Nanobody design against a DUF7662 domain-containing protein

Target, a DUF7662 domain-containing protein from Alphaproteobacteria: MAKYDPLADYLARSDKVRVSLTFDQIGELVGGLPPTAYEKNEWWANEDVRTTRHAQCKSWQRAGYKVSVDRCARIATFARTA

Starting nanobody, numbered sequentially along the chain: EVQLVESGGGVVQPGGSLRLSCAASGFTSSDDDVYWYRQAAGIERELIAYILGRRPANYVDSVKGRFTISRDNSENTMYLQMNSLRAEDTGLYYCARLGIDPTSDPTVTPVPIHWGQGTLVTVSS

A model of the two together, with the target as the first chain:
Amino acid sequence: MAKYDPLADYLARSDKVRVSLTFDQIGELVGGLPPTAYEKNEWWANEDVRTTRHAQCKSWQRAGYKVSVDRCARIATFARTA
Amino acid sequence: EVQLVESGGGVVQPGGSLRLSCAASGFTSSDDDVYWYRQAAGIERELIAYILGRRPANYVDSVKGRFTISRDNSENTMYLQMNSLRAEDTGLYYCARLGIDPTSDPTVTPVPIHWGQGTLVTVSS
């Protein structure tokens, strides 16, 4: 199992238009978030899955979602793109 | 009211086996999701296995081939069969569920996590 597979699987299972998780809940799924996830919006960028090296970005986008974050509240909101 | 109760922990020799149970109450669906975590002393809880609905179970590499999730469809109980146990498997084992229906507000209120109290597994020679 790759590190971010549980996040992708949770999102795919939910089949909701929007899903909100705290950073801590995402950390519980994926074995912790790096400090940059808490410090930088860029860690959460919805990069092109065909060219990105970032596994986290691939995970939510391959599940059919894009993310937006509120780092102050430590909440990530995933919206279905299809 | 939702409750999860783990059981089946104990002391076992290396190479031994245990079967943990996760009994759920307050749920009305037989297609429940379950996550299994473990926590060794002094470290954070880690996800080791999960099964979401009717999808195949998933395992971290350190337990794959040794641990198996199963369910009793006639009861609201999930099992974790642990074989070939090692000293590093010692810890408190939790079952957990993330809520089935996330909030409709995309900026607020995380999905609730429902945790059991944990069951202790000790692998010692």
């Amino acid at each position: 199992m790759a590190k971010y597979d549980p996040l992708a699987d949770y999102l795919a299972r939910s089949d909701k238009v929007r899903v909100s998780l705290t950073f801590d809940q995402i950390g519980e799924l994926v074995g912790g978030l790096p400090p940059t996830a808490y410090e930088k919006n860029e860690w959460w960028a919805n990069e092109d899955v065909r060219t990105t090296r970032h596994a986290q970005c691939k995970s939510w986008q391959r599940a059919g979602y894009k993310v937006s974050v509120d780092r102050c509240a430590r909440i990530a909101t995933f919206a279905r793109t299809a | 009211e939702v409750q999860l109760v783990e059981s089946g922990g104990g002391v076992v020799q290396p190479g031994g086996s245990l079967r943990l149970s996760c009994a759920a109450s307050g749920f009305t669906s037989s297609d429940d999701d379950v996550y299994w975590y473990r926590q060794a002393a002094g470290i954070e809880r880690e996800l080791i296995a999960y099964i979401l609905g009717r999808r195949p179970a998933n395992y971290v590499d350190s337990v794959k081939g040794r641990f198996t999730i199963s369910r009793d469809n006639s009861e609201n109980t999930m099992y974790l069969q642990m074989n070939s146990l090692r000293a590093e498997d010692t810890g408190l084992y939790y079952c957990a569920r993330l809520g089935i229906d996330p909030t409709s507000d995309p900026t607020v209120t995380p999905v609730p996590i429902h945790w059991g109290q944990g069951t202790l597994v000790t692998v010692s020679s």

All structures and binding effects here are predictions from modelled interfaces, not measurements.

1. The candidate carries Y35->H, P106->Q and T109->Y. Binder Y35 rests on target L29, binder P106 lies against target R18 with a backbone hydrogen bond to S20, and binder T109 grazes that serine. The mutations are predicted to be strongly affinity-reducing. No reliable pose emerges, so the cause is unclear.

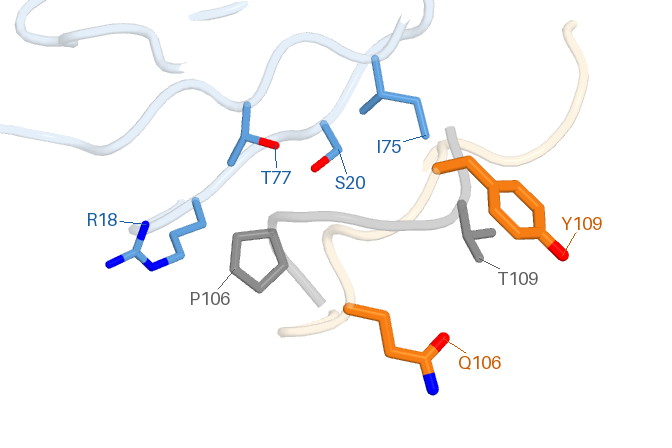
P106->Q and T109->Y overlaid on the earlier pose near target R18, S20, I75 and T77, with old side chains gray, new ones orange and target residues blue. Here and below, any dashes link polar atoms that lie close in one sampled model; the discussion ignores those that don't recur across predictions.

2. L98->I and I113->P change CDR3, where binder L98 contacts target Y10 and L29 and binder I113 contacts target Q25. Compared with the starting design, the predicted outcome is a large loss. The model cannot place this candidate confidently; a beta-branched side chain and a rigid proline may distort the loop's base.

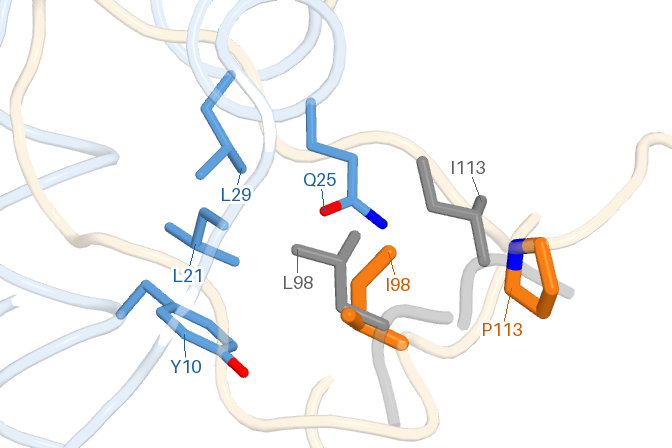
L98->I and I113->P overlaid on the earlier pose, with target Y10, L21, Q25 and L29.

3. V108->I and P112->A replace CDR3 residues that only brush target S20 and Q25, respectively. The pair is predicted to make a worse binder than the start. The pose is uncertain, and such light contacts do not explain the decline.

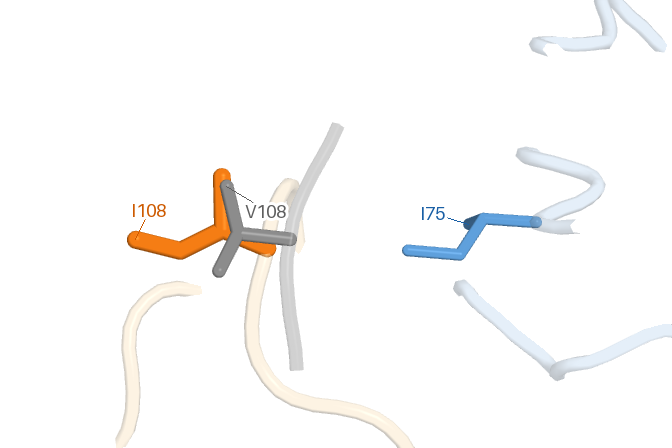
V108->I beside target I75.

4. D31->N and Y35->L alter CDR1, where binder D31 makes a backbone hydrogen bond to target R13 and binder Y35 meets target L29. Predicted engagement is comparable to the start, which is retained. Binder N31 has no stable contact and L35 only skims target L29, while binder R55 gains a salt bridge to target D9. That bridge and added packing elsewhere may offset the losses.

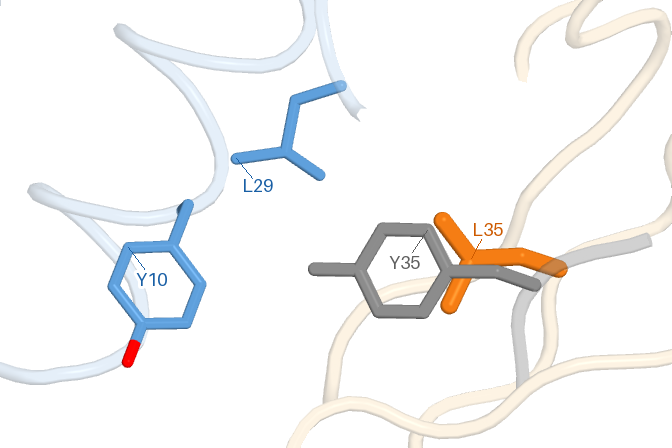
Y35->L with target Y10 and L29.

5. This candidate combines T107->E and P110->M. Binder T107 lightly touches target S20 and T77, while binder P110 sits against target L21 and T22. It is predicted to engage more tightly than the start and becomes the best design so far. Binder E107 forms a salt bridge with target R18, while binder M110 and T109 meet target S20 through packing and a backbone hydrogen bond, respectively. Charge pairing and closer association with this target strand probably help, though neither mutation is tested alone.

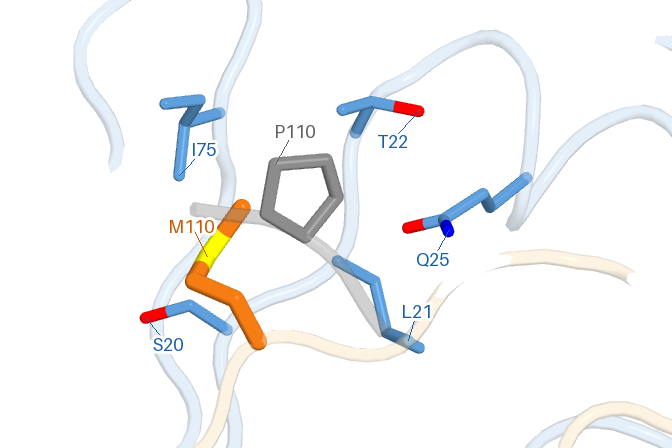
P110->M with target S20, L21, T22, Q25 and I75.

6. Y59->F changes a CDR2 residue that grazes target M1, and P102->I a CDR3 residue without lasting target contact. The modelled interface is plausibly much less stable than that of the best design so far. Contacts at both positions are unchanged and do not explain this; losing proline could loosen the loop.

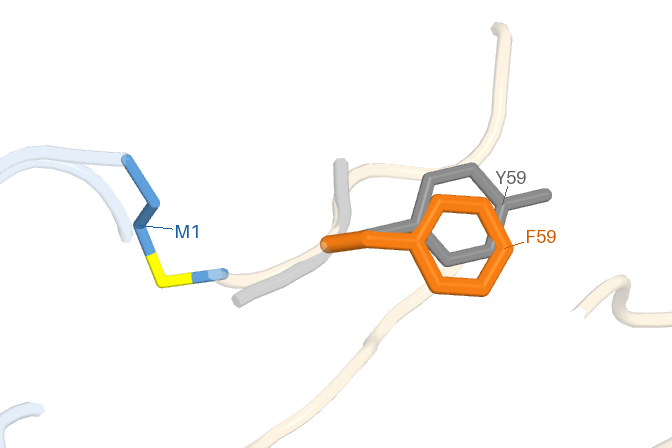
Y59->F beside target M1.

7. Y35->I comes with V111->E. Binder Y35 contacts target L29, and binder V111 rests on target Y10 with a backbone hydrogen bond to Q25. Relative to candidate 5, the pair is computed to be strongly affinity-reducing. There is no dependable pose, but partly burying a charge where valine meets an aromatic ring could be costly.

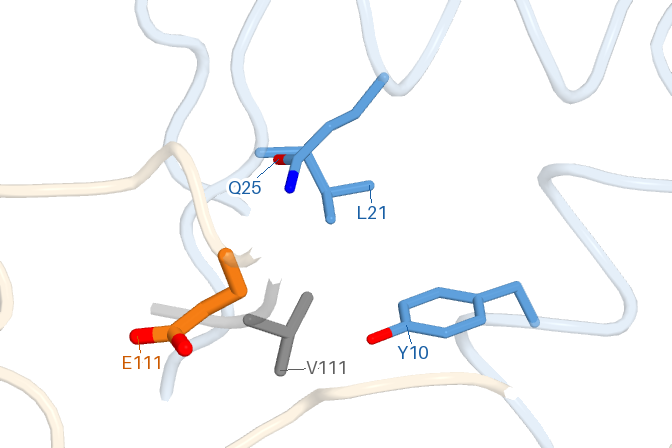
V111->E overlaid on the earlier pose, with target Y10, L21 and Q25.

8. The mutations are P106->E and V111->G. Binder P106 now only brushes target K16, V17 and R18, while binder V111 meets target Y10 and Q25. Against the best design so far, the predicted outcome is a heavy loss. The placement is unresolved; glycine may both remove nonpolar packing and make the loop too flexible.

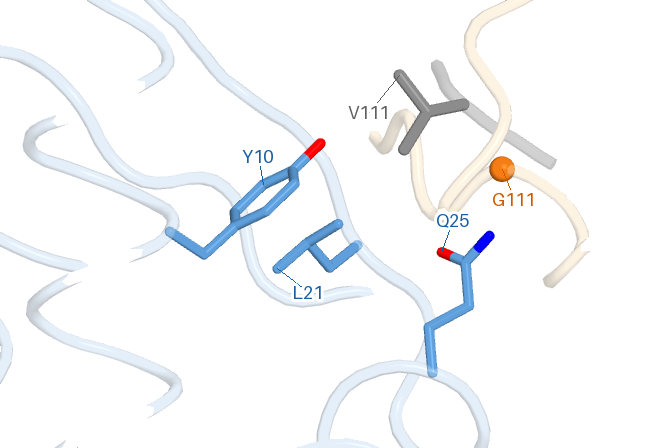
V111->G overlaid on the earlier pose, with target Y10, L21 and Q25.

9. D33->E and L52->R both act near target R13, which forms a salt bridge with binder D33 and, along with target D9, contacts binder L52. They are expected to make a far worse binder than candidate 5. No trustworthy pose results. The new arginine might repel target R13, and the longer acid might misalign the bridge.

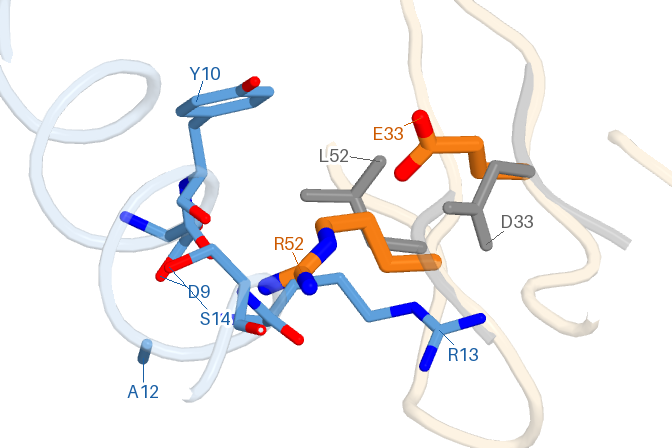
L52->R and D33->E overlaid on the earlier pose, with target D9, Y10, A12, R13 and S14.

10. D33->E now accompanies S104->D. Binder D33 pairs with target R13, and binder S104 hydrogen-bonds to target K16. Predicted engagement is sharply reduced relative to the best design so far, and the pose is uncertain. The repeated loss with D33->E suggests that side-chain length matters there, although the mutation is never isolated.

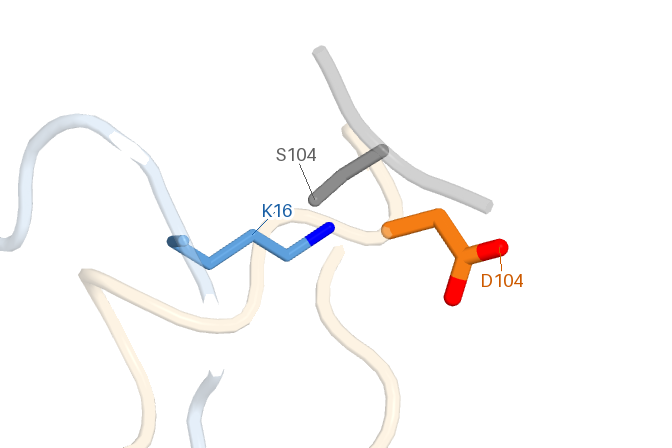
S104->D overlaid on the earlier pose, beside target K16.

11. This candidate carries L98->R, E107->D and V111->P. Binder L98 and V111 lie against target Y10, the valine's backbone bonds to target Q25, and binder E107 pairs with target R18. It is predicted to bind far less tightly than candidate 5. Without a reliable pose, a buried charge, a shortened acid and proline's missing backbone NH all remain possible causes.

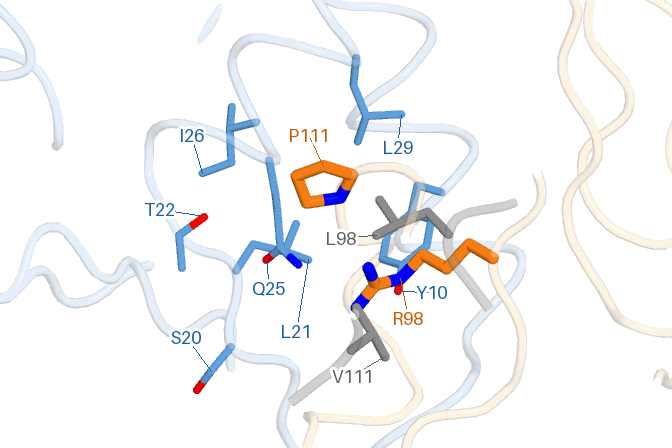
L98->R and V111->P overlaid on the earlier pose, with target residues including Y10, L21, Q25 and L29.

12. L98->F changes a residue contacting target Y10, and D101->Y one with no persistent target contact. The modelled interface is plausibly more stable than candidate 5's, and both mutations are carried forward. Binder F98 reaches target Y10, E28 and L29, while binder Y101 still has no stable partner. Binder P106, E107 and V108 gain packing on target V17, R18 and K16, respectively, although binder T109 loses its backbone pairing with target S20. The larger ring may fit better between the target's helices, but an indirect contribution from D101->Y is possible.

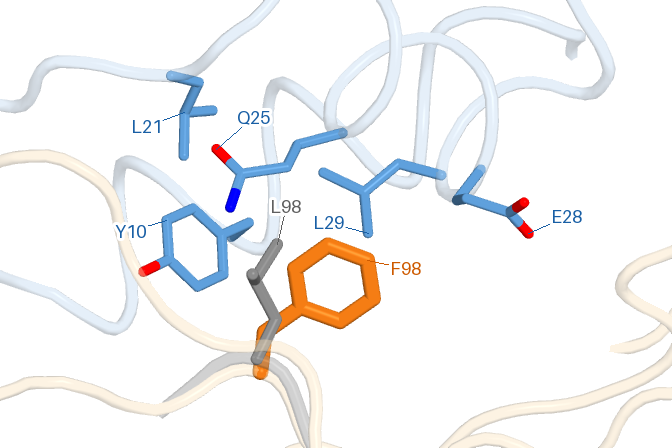
L98->F with target Y10, L21, Q25, E28 and L29.

13. P106->D and V108->E add acids to CDR3. Binder P106 has packing and backbone pairing with target V17; binder V108 touches target K16 and pairs with the backbone of target R18 and S20. Relative to candidate 12, the mutations are predicted to be affinity-reducing. The pairing survives, binder D106 adds a salt bridge to target R18, and binder E108 hydrogen-bonds to target S14. However, binder F98 and V111 lose their packing on target Y10, which, together with placing a charge against nonpolar target V19, may outweigh the gains.

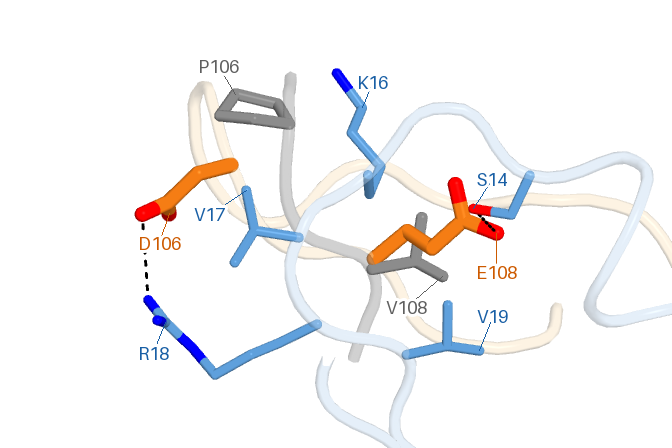
V108->E and P106->D with target S14, K16, V17, R18 and V19.

14. The mutations are G99->M and D105->R. Binder G99 skims target Y10, and binder D105 makes a backbone hydrogen bond to target K16. Compared with candidate 12, the computed outcome is a loss. Binder M99 still only skims the tyrosine, and binder R105 holds no steady contact. The lost bond and a positive charge near target K16 may contribute.

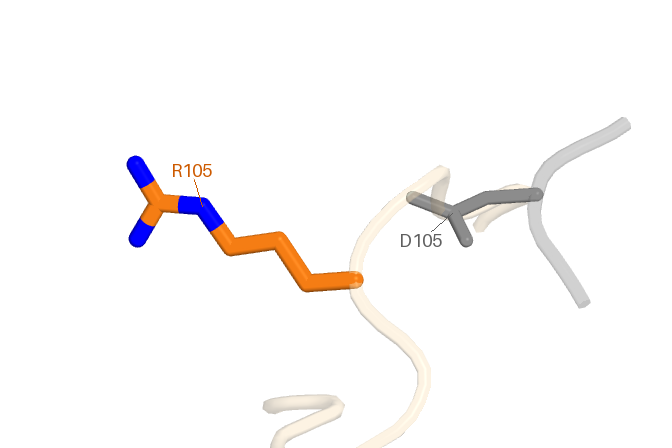
D105->R with the old binder overlaid on the new pose and no target residue near enough to draw.

15. This candidate combines N58->R, I100->V and P106->D. Binder N58 brushes target M1 and D9, binder I100 contacts target Y10 and S14, and binder P106 pairs with target V17. It is predicted to be a better binder than candidate 12 and becomes the best design so far. Binder R58 lies against target M1 and forms salt bridges with target D5 and D9. Binder V100 only grazes target Y10, and binder D106 pairs with the backbone of target R18. Arginine's match to the acidic helix face is a likely benefit, though its effect is not isolated.

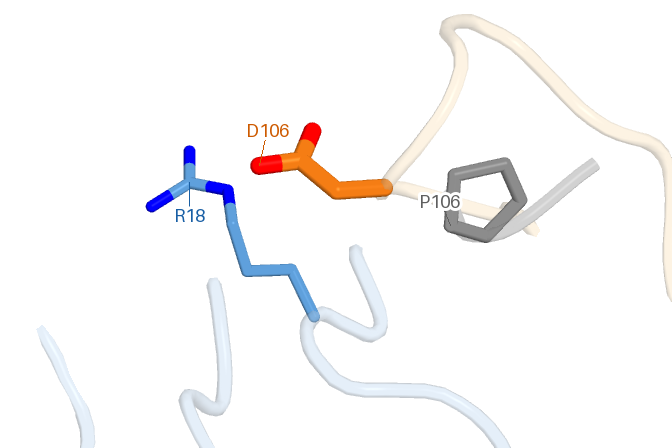
P106->D beside target R18, with the old binder overlaid on the new pose.

16. The mutations are V34->L, V108->E and I113->F. Binder V34 has no regular target contact, binder V108 touches target K16 and V19 while pairing with the strand's backbone, and binder I113 rests on target E28. The modelled interface is plausibly less stable than candidate 15's. Binder E108 keeps the valine's contacts and again bonds to target S14, but binder L34 and F113 make no stable contact. Lost packing on target E28 and a partly buried glutamate could each contribute.

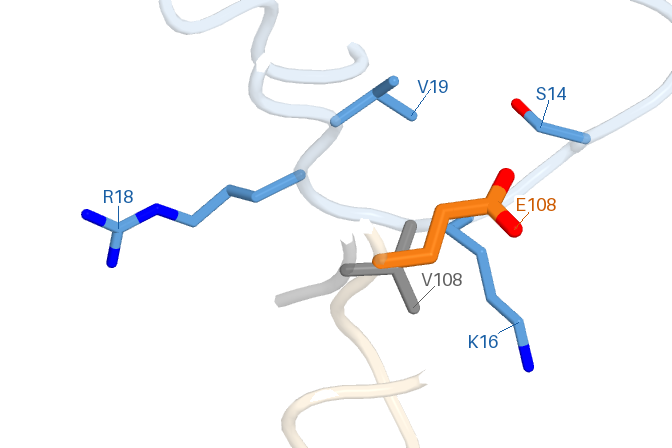
V108->E with target S14, K16, R18 and V19.

The best design overall is candidate 15, predicted to bind far better than the start. It carries N58->R, L98->F, I100->V, D101->Y, P106->D, T107->E and P110->M.

Its sequence: EVQLVESGGGVVQPGGSLRLSCAASGFTSSDDDVYWYRQAAGIERELIAYILGRRPARYVDSVKGRFTISRDNSENTMYLQMNSLRAEDTGLYYCARFGVYPTSDDEVTMVPIHWGQGTLVTVSS

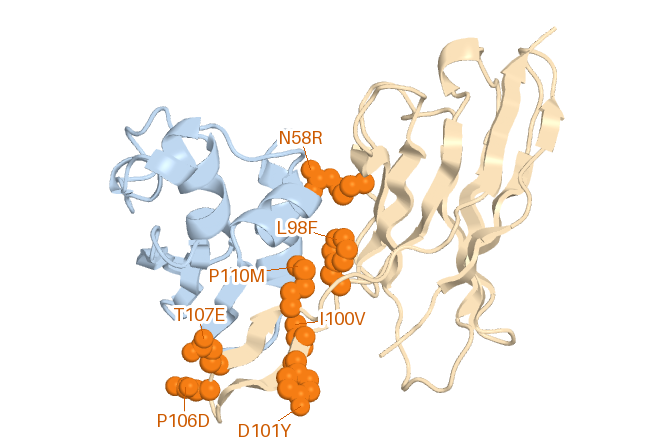
The whole final complex, with the target pale blue, the binder pale orange and side chains that differ from the start as orange spheres.

The predictions favor a CDR3 that pairs with the target's strand, with the backbone of binder residues 106 and 108 bonding along target R18 to S20. They also favor nonpolar side chains nearby: binder F98 and M110 against target Y10 and L29, binder V108 against target V19, and binder I113 against target E28. Binder Y35, Y37, L47, Y50 and L52 add aromatic and aliphatic contacts across the helices.

The favored charges are matched locally: binder R58 to target D5 and D9, binder D33 to target R13, and binder E107 to target R18.

The predictions disfavor candidates with charges at binder packing positions 52, 98, 108 or 111, a longer acid at 33, glycine at 111, or proline at 111 or 113. Extra polar contacts do not guarantee a gain, and residues with little target contact are not necessarily free to change. Every candidate combines mutations, so these single-position preferences remain inferences.